Side-chain swaps in a minibinder against an Anaerofustis thioredoxin family protein

The starting design is a helical minibinder of 69 residues that lays its first and third helices against a thioredoxin family protein from Anaerofustis. All structures and binding outcomes described here are computed predictions, not measurements.

Target sequence: MKEDLNIIILTTNWCPHCRKMERVLDNLGVKYKNYDIYKNSEITNKYPLLKLPTTYFLKGEEVVFLIKGTKEEKEVKSLIDKYFV

Starting design: NQEEEEDEEMERLLDEMFDALEEARRRGNAREVAREERRVIARFMDRVSPRAARRMRALVYIILRQFLQ

Modelled complex:
């Protein structure tokens, strides 16, 4: 959960759904790293952009699950609890 | 407000495009997929406003590059 959970979110600066998903993560109190794909396009070689946004939930560098687009706060919390017990 | 509505429509069209690209990747060999992806993107770009098209052009290059890996 704590040290094992790394979250990255792939975004653009003009994307409303990206801001909505960041708000969800903020409300959950989890730390995450925002990668604007125009500034960091190389990140998509390892973590492809599948929708706006795409949020990867990692153990180290291993993708455990991802979320395409937005999900409600309760659903995101449930997924984190399920996979990062 | 009109800009907010245009941004929401753009995001809806983007979701449709991403879904179509995913389906194209599932269906074919690499050369056929690349051709179909370009066709999907062209259809999408025809439907967006000129302002949206400018934003999308850079995004399209990133999308196409990531699938050439």
């Amino acid at each position: 959960m704590k040290e094992d959970l790394n979250i990255i979110i792939l975004t653009t600066n003009w994307c409303p759904h990206c801001r909505k998903m960041e708000r969800v993560l903020d409300n959950l109190g989890v730390k995450y790293k925002n990668y604007d794909i125009y500034k960091n396009s190389e990140i998509t070689n390892k973590y492809p952009l599948l929708k706006l946004p795409t949020t990867y939930f990692l153990k180290g560098e291993e993708v455990v699950f991802l979320i395409k687009g937005t999900k409600e706060e309760k659903e995101v919390k449930s997924l984190i609890d399920k996979y990062f017990v | 407000n009109q800009e907010e509505e245009e941004d929401e429509e753009m995001e809806r069209l983007l979701d449709e495009m991403f879904d179509a690209l995913e389906e194209a990747r599932r269906r074919g060999n690499a050369r056929e997929v690349a051709r179909e992806e370009r066709r999907v993107i062209a259809r999408f770009m025809d439907r967006v406003s000129p302002r949206a098209a400018r934003r999308m052009r850079a995004l399209v290059y990133i999308i196409l590059r990531q699938f050439l890996q």

On the binder's first helix, Met10 and Leu14 rest against target Trp14, Glu11 hydrogen-bonds to target His17, and Phe18 covers the target loop from Leu49 to Lys51. On the third, Arg55, Ala58, Leu59 and Ile62 gather around target Tyr38, while Gln66 hydrogen-bonds to the backbone of target Leu49. Residues belong to the binder unless marked as the target's.

What happens when Phe18Leu replaces an aromatic ring on the first helix with a branched hydrocarbon? Predicted affinity increases, and this variant becomes the current lead. Phenylalanine touches target Leu49, Leu50 and Lys51, whereas leucine keeps only Lys51. Other contacts shift: Asp7 reaches target Trp14, and Leu14 trades that ring for target Leu52. The smaller side chain may let the helix settle differently.

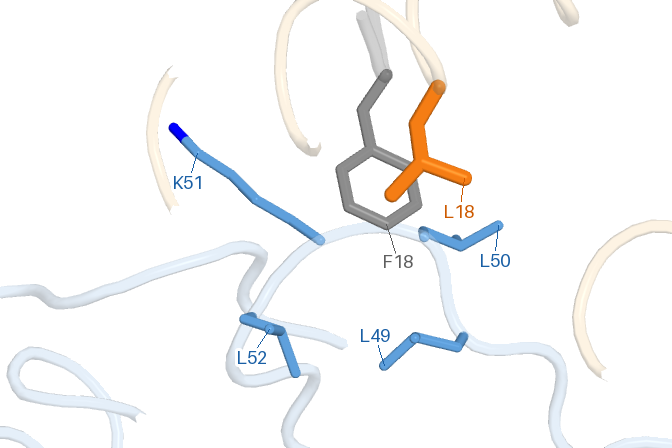
Phe18Leu beside target Leu49 to Leu52, with the old side chain gray, the new one orange and target residues blue. The close-ups each come from a single predicted structure, whose polar contacts are dashed; a bond that most other predictions lack is treated as absent in the text.

Does lengthening an acid on the same helix, Asp7Glu, matter? Predicted binding is greatly reduced. Aspartate lies against target Trp14 and Pro16, but glutamate meets only Trp14, and neighboring Glu8 loses the proline too. With the charge unchanged, the likely problem is fit.

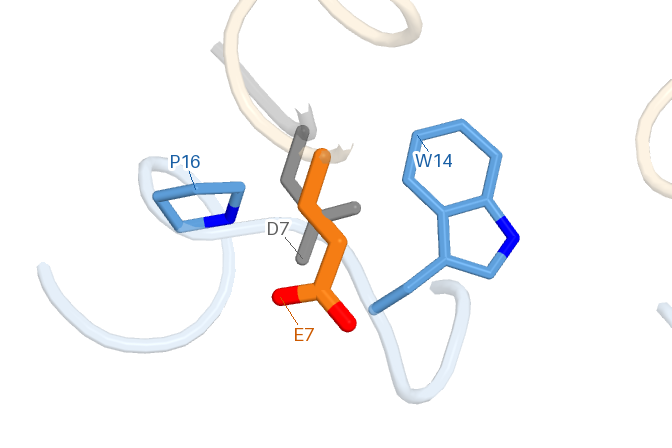
Asp7Glu beside target Trp14 and Pro16.

How about Glu8Gln + Asp15Glu? The pair is predicted to be very damaging. Gln8 retains little of the old contact with target Pro16, while position 15 stays against target Lys51. Loosening at the proline could contribute, but neither swap is tested alone.

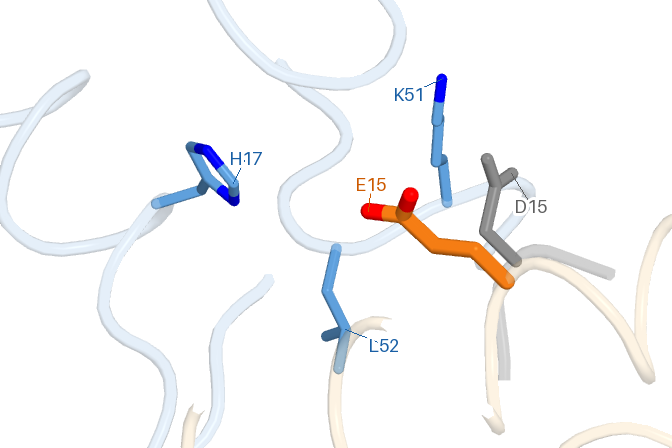
Asp15Glu with target His17, Lys51 and Leu52.

What follows from Glu11Ala + Gln69Asp? Predicted affinity decreases sharply. Glu11 lies along target Cys15, Pro16 and His17 and hydrogen-bonds to the histidine; alanine cannot make those bonds and only grazes the surface. At the binder's tail, Asp69 gives up contact with target Asn45. Either loss may matter.

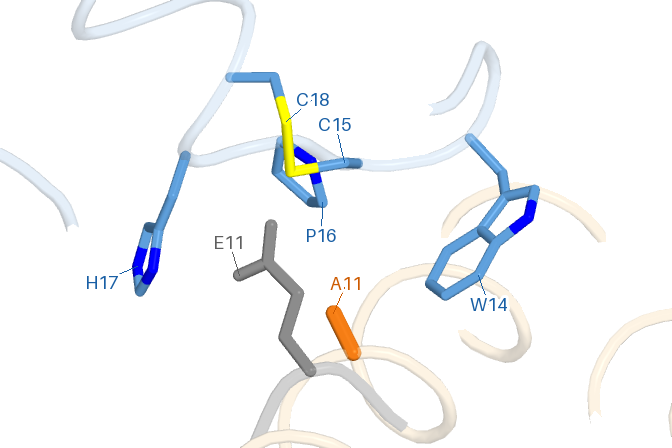
Glu11Ala facing target Trp14 through Cys18.

On the third helix, can histidine stand in for arginine, as Arg55His? Predicted binding is reduced. Both residues lean on target Trp14 and hydrogen-bond through their backbone to target Tyr38, so the contacts do not explain the difference.

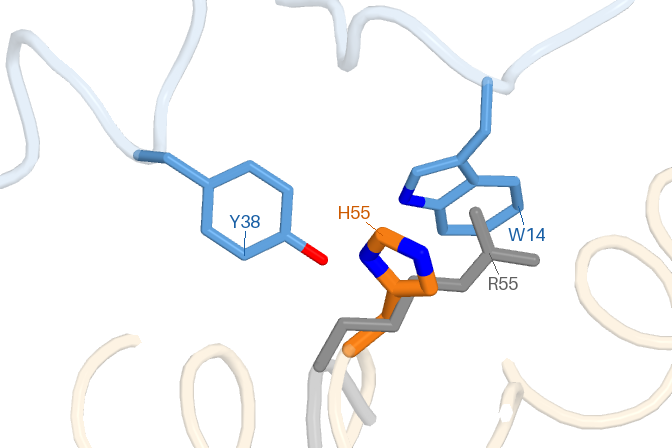
Arg55His near target Trp14 and Tyr38.

What do we expect from Asp7His + Glu11Leu + Arg55Glu? The combination is predicted to be advantageous, and all three swaps enter the current lead. Leu11 exchanges the hydrogen bonds to target His17 for nonpolar contact with target Trp14 and Leu52. His7 and Glu55 both stay against that tryptophan, and the backbone bond from position 55 survives. Leucine plausibly suits this hydrophobic patch, though the credit belongs to the set.

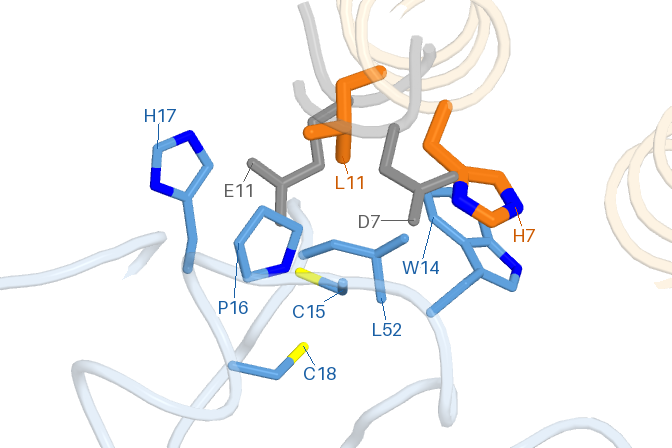
Glu11Leu and Asp7His with target Trp14 through Cys18 and Leu52.

Would a charge reversal on the second helix, Arg38Glu, register? It is predicted to be tolerated, with binding about unchanged, and the current lead stays as it is. Neither side chain has any lasting contact with the target.

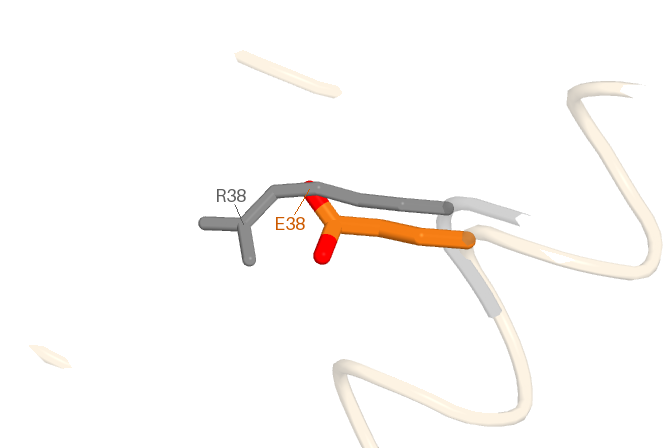
Arg38Glu, with no target residue near enough to be drawn.

How does Leu11Pro + Glu55Arg + Ala58Glu fare? Predicted affinity decreases steeply. In the current lead, Leu11 and Glu55 touch target Trp14 and Ala58 touches target Tyr38; the variant cannot be placed reliably, so its contacts are unknown. Proline tends to disrupt helices, and glutamate may crowd the tyrosine, but both explanations are inferences.

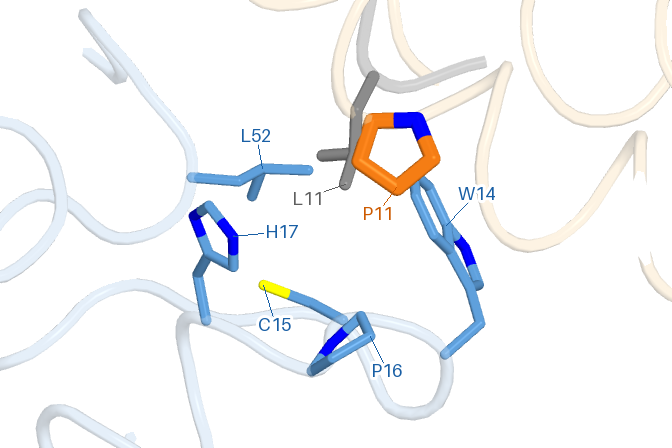
Leu11Pro with target Trp14 through His17 and Leu52.

And Leu18Trp + Ile62Phe + Gln66Asn? Together they are predicted to be severely damaging, and no dependable binding arrangement emerges. Beforehand, Leu18 meets target Leu50, Ile62 nestles among target Ile37, Tyr38 and Ser41, and Gln66 bonds to the backbone of target Leu49. The rings may be too bulky, or asparagine too short for that bond.

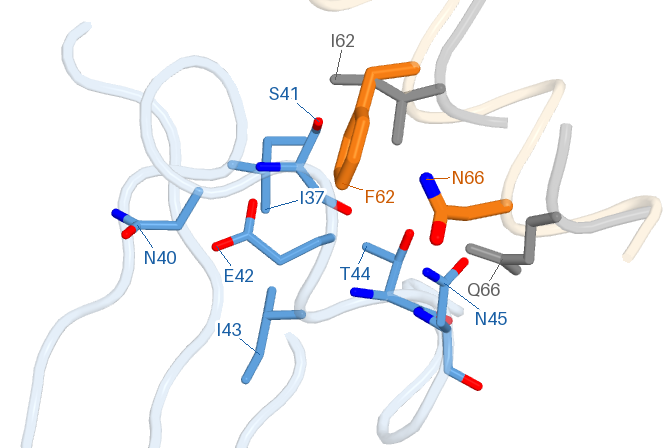
Ile62Phe and Gln66Asn laid onto the earlier design's pose, near target Ile37, Ser41 and Thr44.

What does Leu11Ala + Glu55Leu do? It greatly reduces predicted binding. Ala11 loses target Leu52 and merely brushes target Trp14. Leu55 keeps the backbone bond to target Tyr38 but also leaves the tryptophan, suggesting that both helices now cover that ring less well.

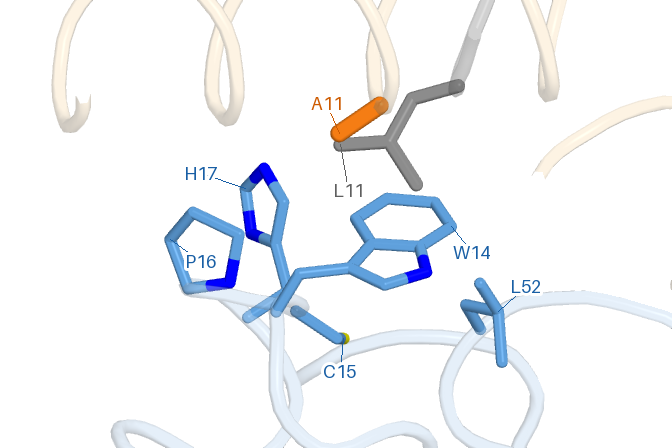
Leu11Ala beside target Trp14, Pro16, His17 and Leu52.

What if the pairing is Leu11Ala + Glu22Arg instead? Predicted affinity again decreases sharply. Ala11 hardly reaches target Trp14. Arg22 gains a hydrogen bond to the backbone of target Leu50, which glutamate only skimmed, but brings positive charge near target Lys68. Repulsion may contribute, although the recurring alanine points to a need for more bulk at position 11.

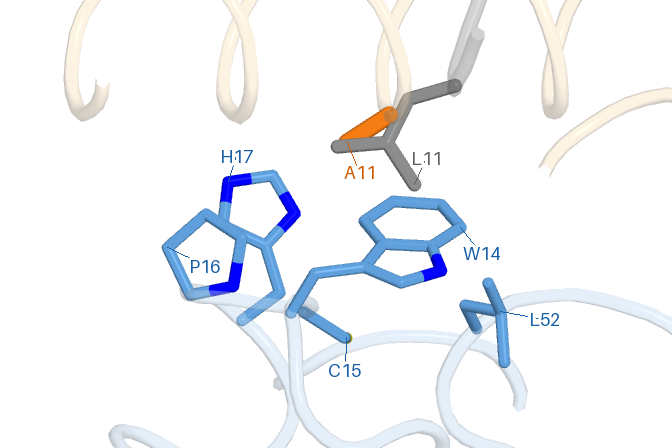
Leu11Ala facing target Trp14 through His17 and Leu52.

What comes of turning an acid into its amide with Asp15Asn? Predicted binding is reduced. The salt bridge to target Lys51 becomes a simple contact, and asparagine adds a hydrogen bond to the backbone of target Leu52. Leu11 and Leu59 also leave target Trp14. Here the new bond apparently does not cover the losses.

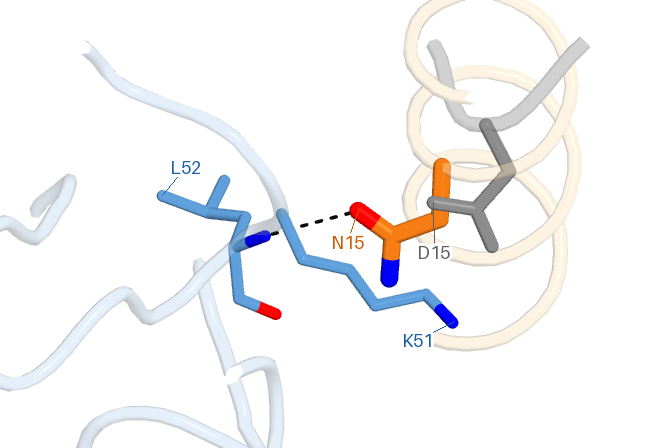
Asp15Asn beside target Lys51 and Leu52.

How does the complex respond to Leu18Tyr + Arg65Glu? The pair is predicted to be highly damaging, and the binder sits differently. Position 18 moves from target Leu50 to target Leu66, Ile67 and Lys68. Position 65 loses its hydrogen bonds to target Ser41 and Thr44 and ends up in faint contact with target Tyr83. Fresh contacts elsewhere need not make up for those abandoned.

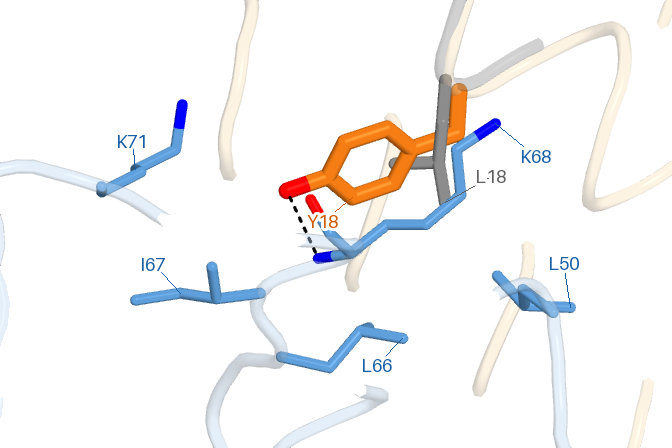
Leu18Tyr with the old binder laid onto the new pose, near target Leu50, Leu66, Ile67 and Lys68.

Where does Leu14Trp + Asp15Gln + Glu55Ala take us? To a large decrease in predicted affinity, with no trustworthy placement of the binder. The swaps remove a leucine touching target Leu52, the acid paired with target Lys51, and a glutamate lying against target Trp14. Crowding by the binder's new tryptophan is one possible cause.

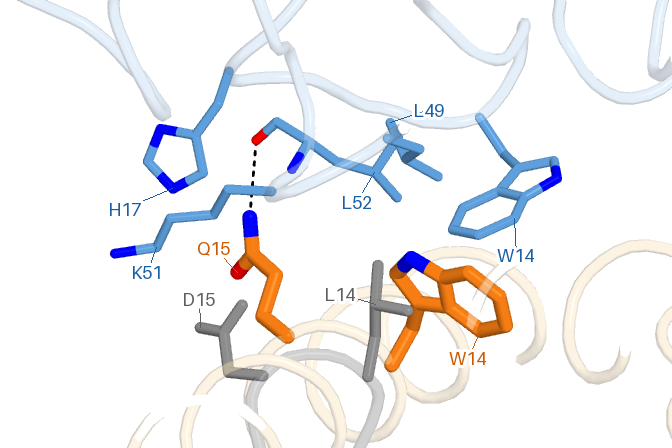
Binder swaps Leu14Trp and Asp15Gln among target Trp14, His17, Leu49, Lys51 and Leu52.

What about Asp15Asn + Glu16Asp? Predicted binding is improved, and both swaps join the current lead. Asn15 again trades the salt bridge for a bond to the backbone of target Leu52, while position 16 stays off the interface before and after. Leu11 shifts from target Trp14 to target Pro16 and His17, and this time Leu14 picks up the tryptophan. Since Asp15Asn alone was unfavorable, Asp16 may act indirectly, perhaps by adjusting how the helix sits.

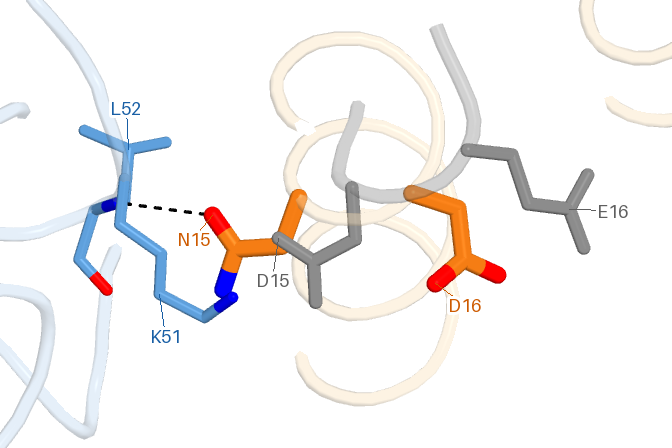
Asp15Asn and Glu16Asp with target Lys51 and Leu52.

What is the effect of Arg38Glu + Leu59Ala? Predicted affinity increases, making this the current lead. Position 38 remains away from the target, while Ala59 keeps target Tyr38 and releases target Ile37. Arg38Glu alone was neutral in an earlier lead, so alanine is the likelier contributor. It may ease the fit of the third helix, though the contacts show no clear cause.

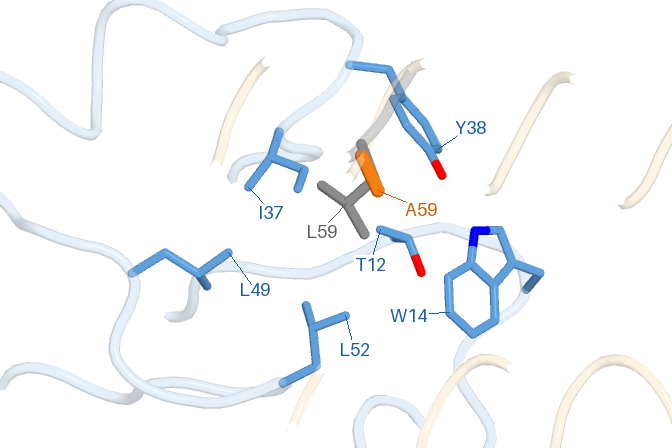
Leu59Ala among target Trp14, Ile37, Tyr38 and Leu49.

That variant is the best overall, with predicted binding greatly improved over the start. It carries Asp7His + Glu11Leu + Asp15Asn + Glu16Asp + Phe18Leu + Arg38Glu + Arg55Glu + Leu59Ala.

Final design: NQEEEEHEEMLRLLNDMLDALEEARRRGNAREVAREEERVIARFMDRVSPRAAREMRAAVYIILRQFLQ

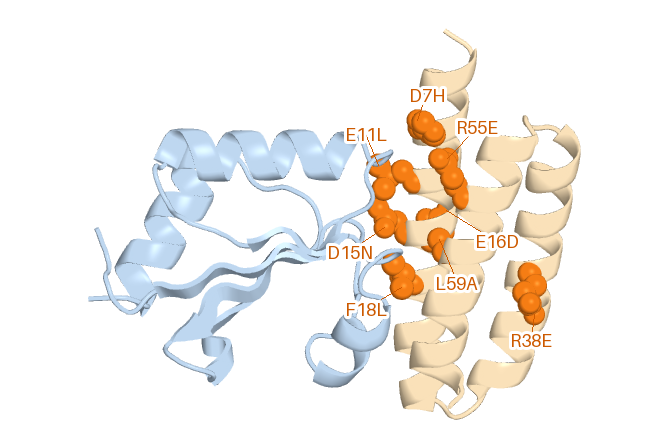
The final complex, with the target pale blue, the binder pale orange and side chains that differ from the start as orange spheres.

So what does this target want? The predictions favor surrounding its Trp14 with the binder's His7, Met10, Leu14 and Glu55, with a substantial side chain such as leucine at 11 reaching target Pro16, His17 and Leu52. Along the target's Leu49 to Leu52 loop, they favor leucine over phenylalanine at 18, and a hydrogen-bonding asparagine at 15 when Asp16 accompanies it. Asp19 supplies a salt bridge there and Gln66 a bond to the backbone. Against target Tyr38, the favored design places small alanines at 58 and 59 and a branched isoleucine at 62.

The predictions argue against glutamate at 7 and histidine at 55, each tested alone. With less certainty, because the swaps came in combinations, they also discourage alanine or proline at 11, large rings at 14, 18 and 62, and longer side chains at 15.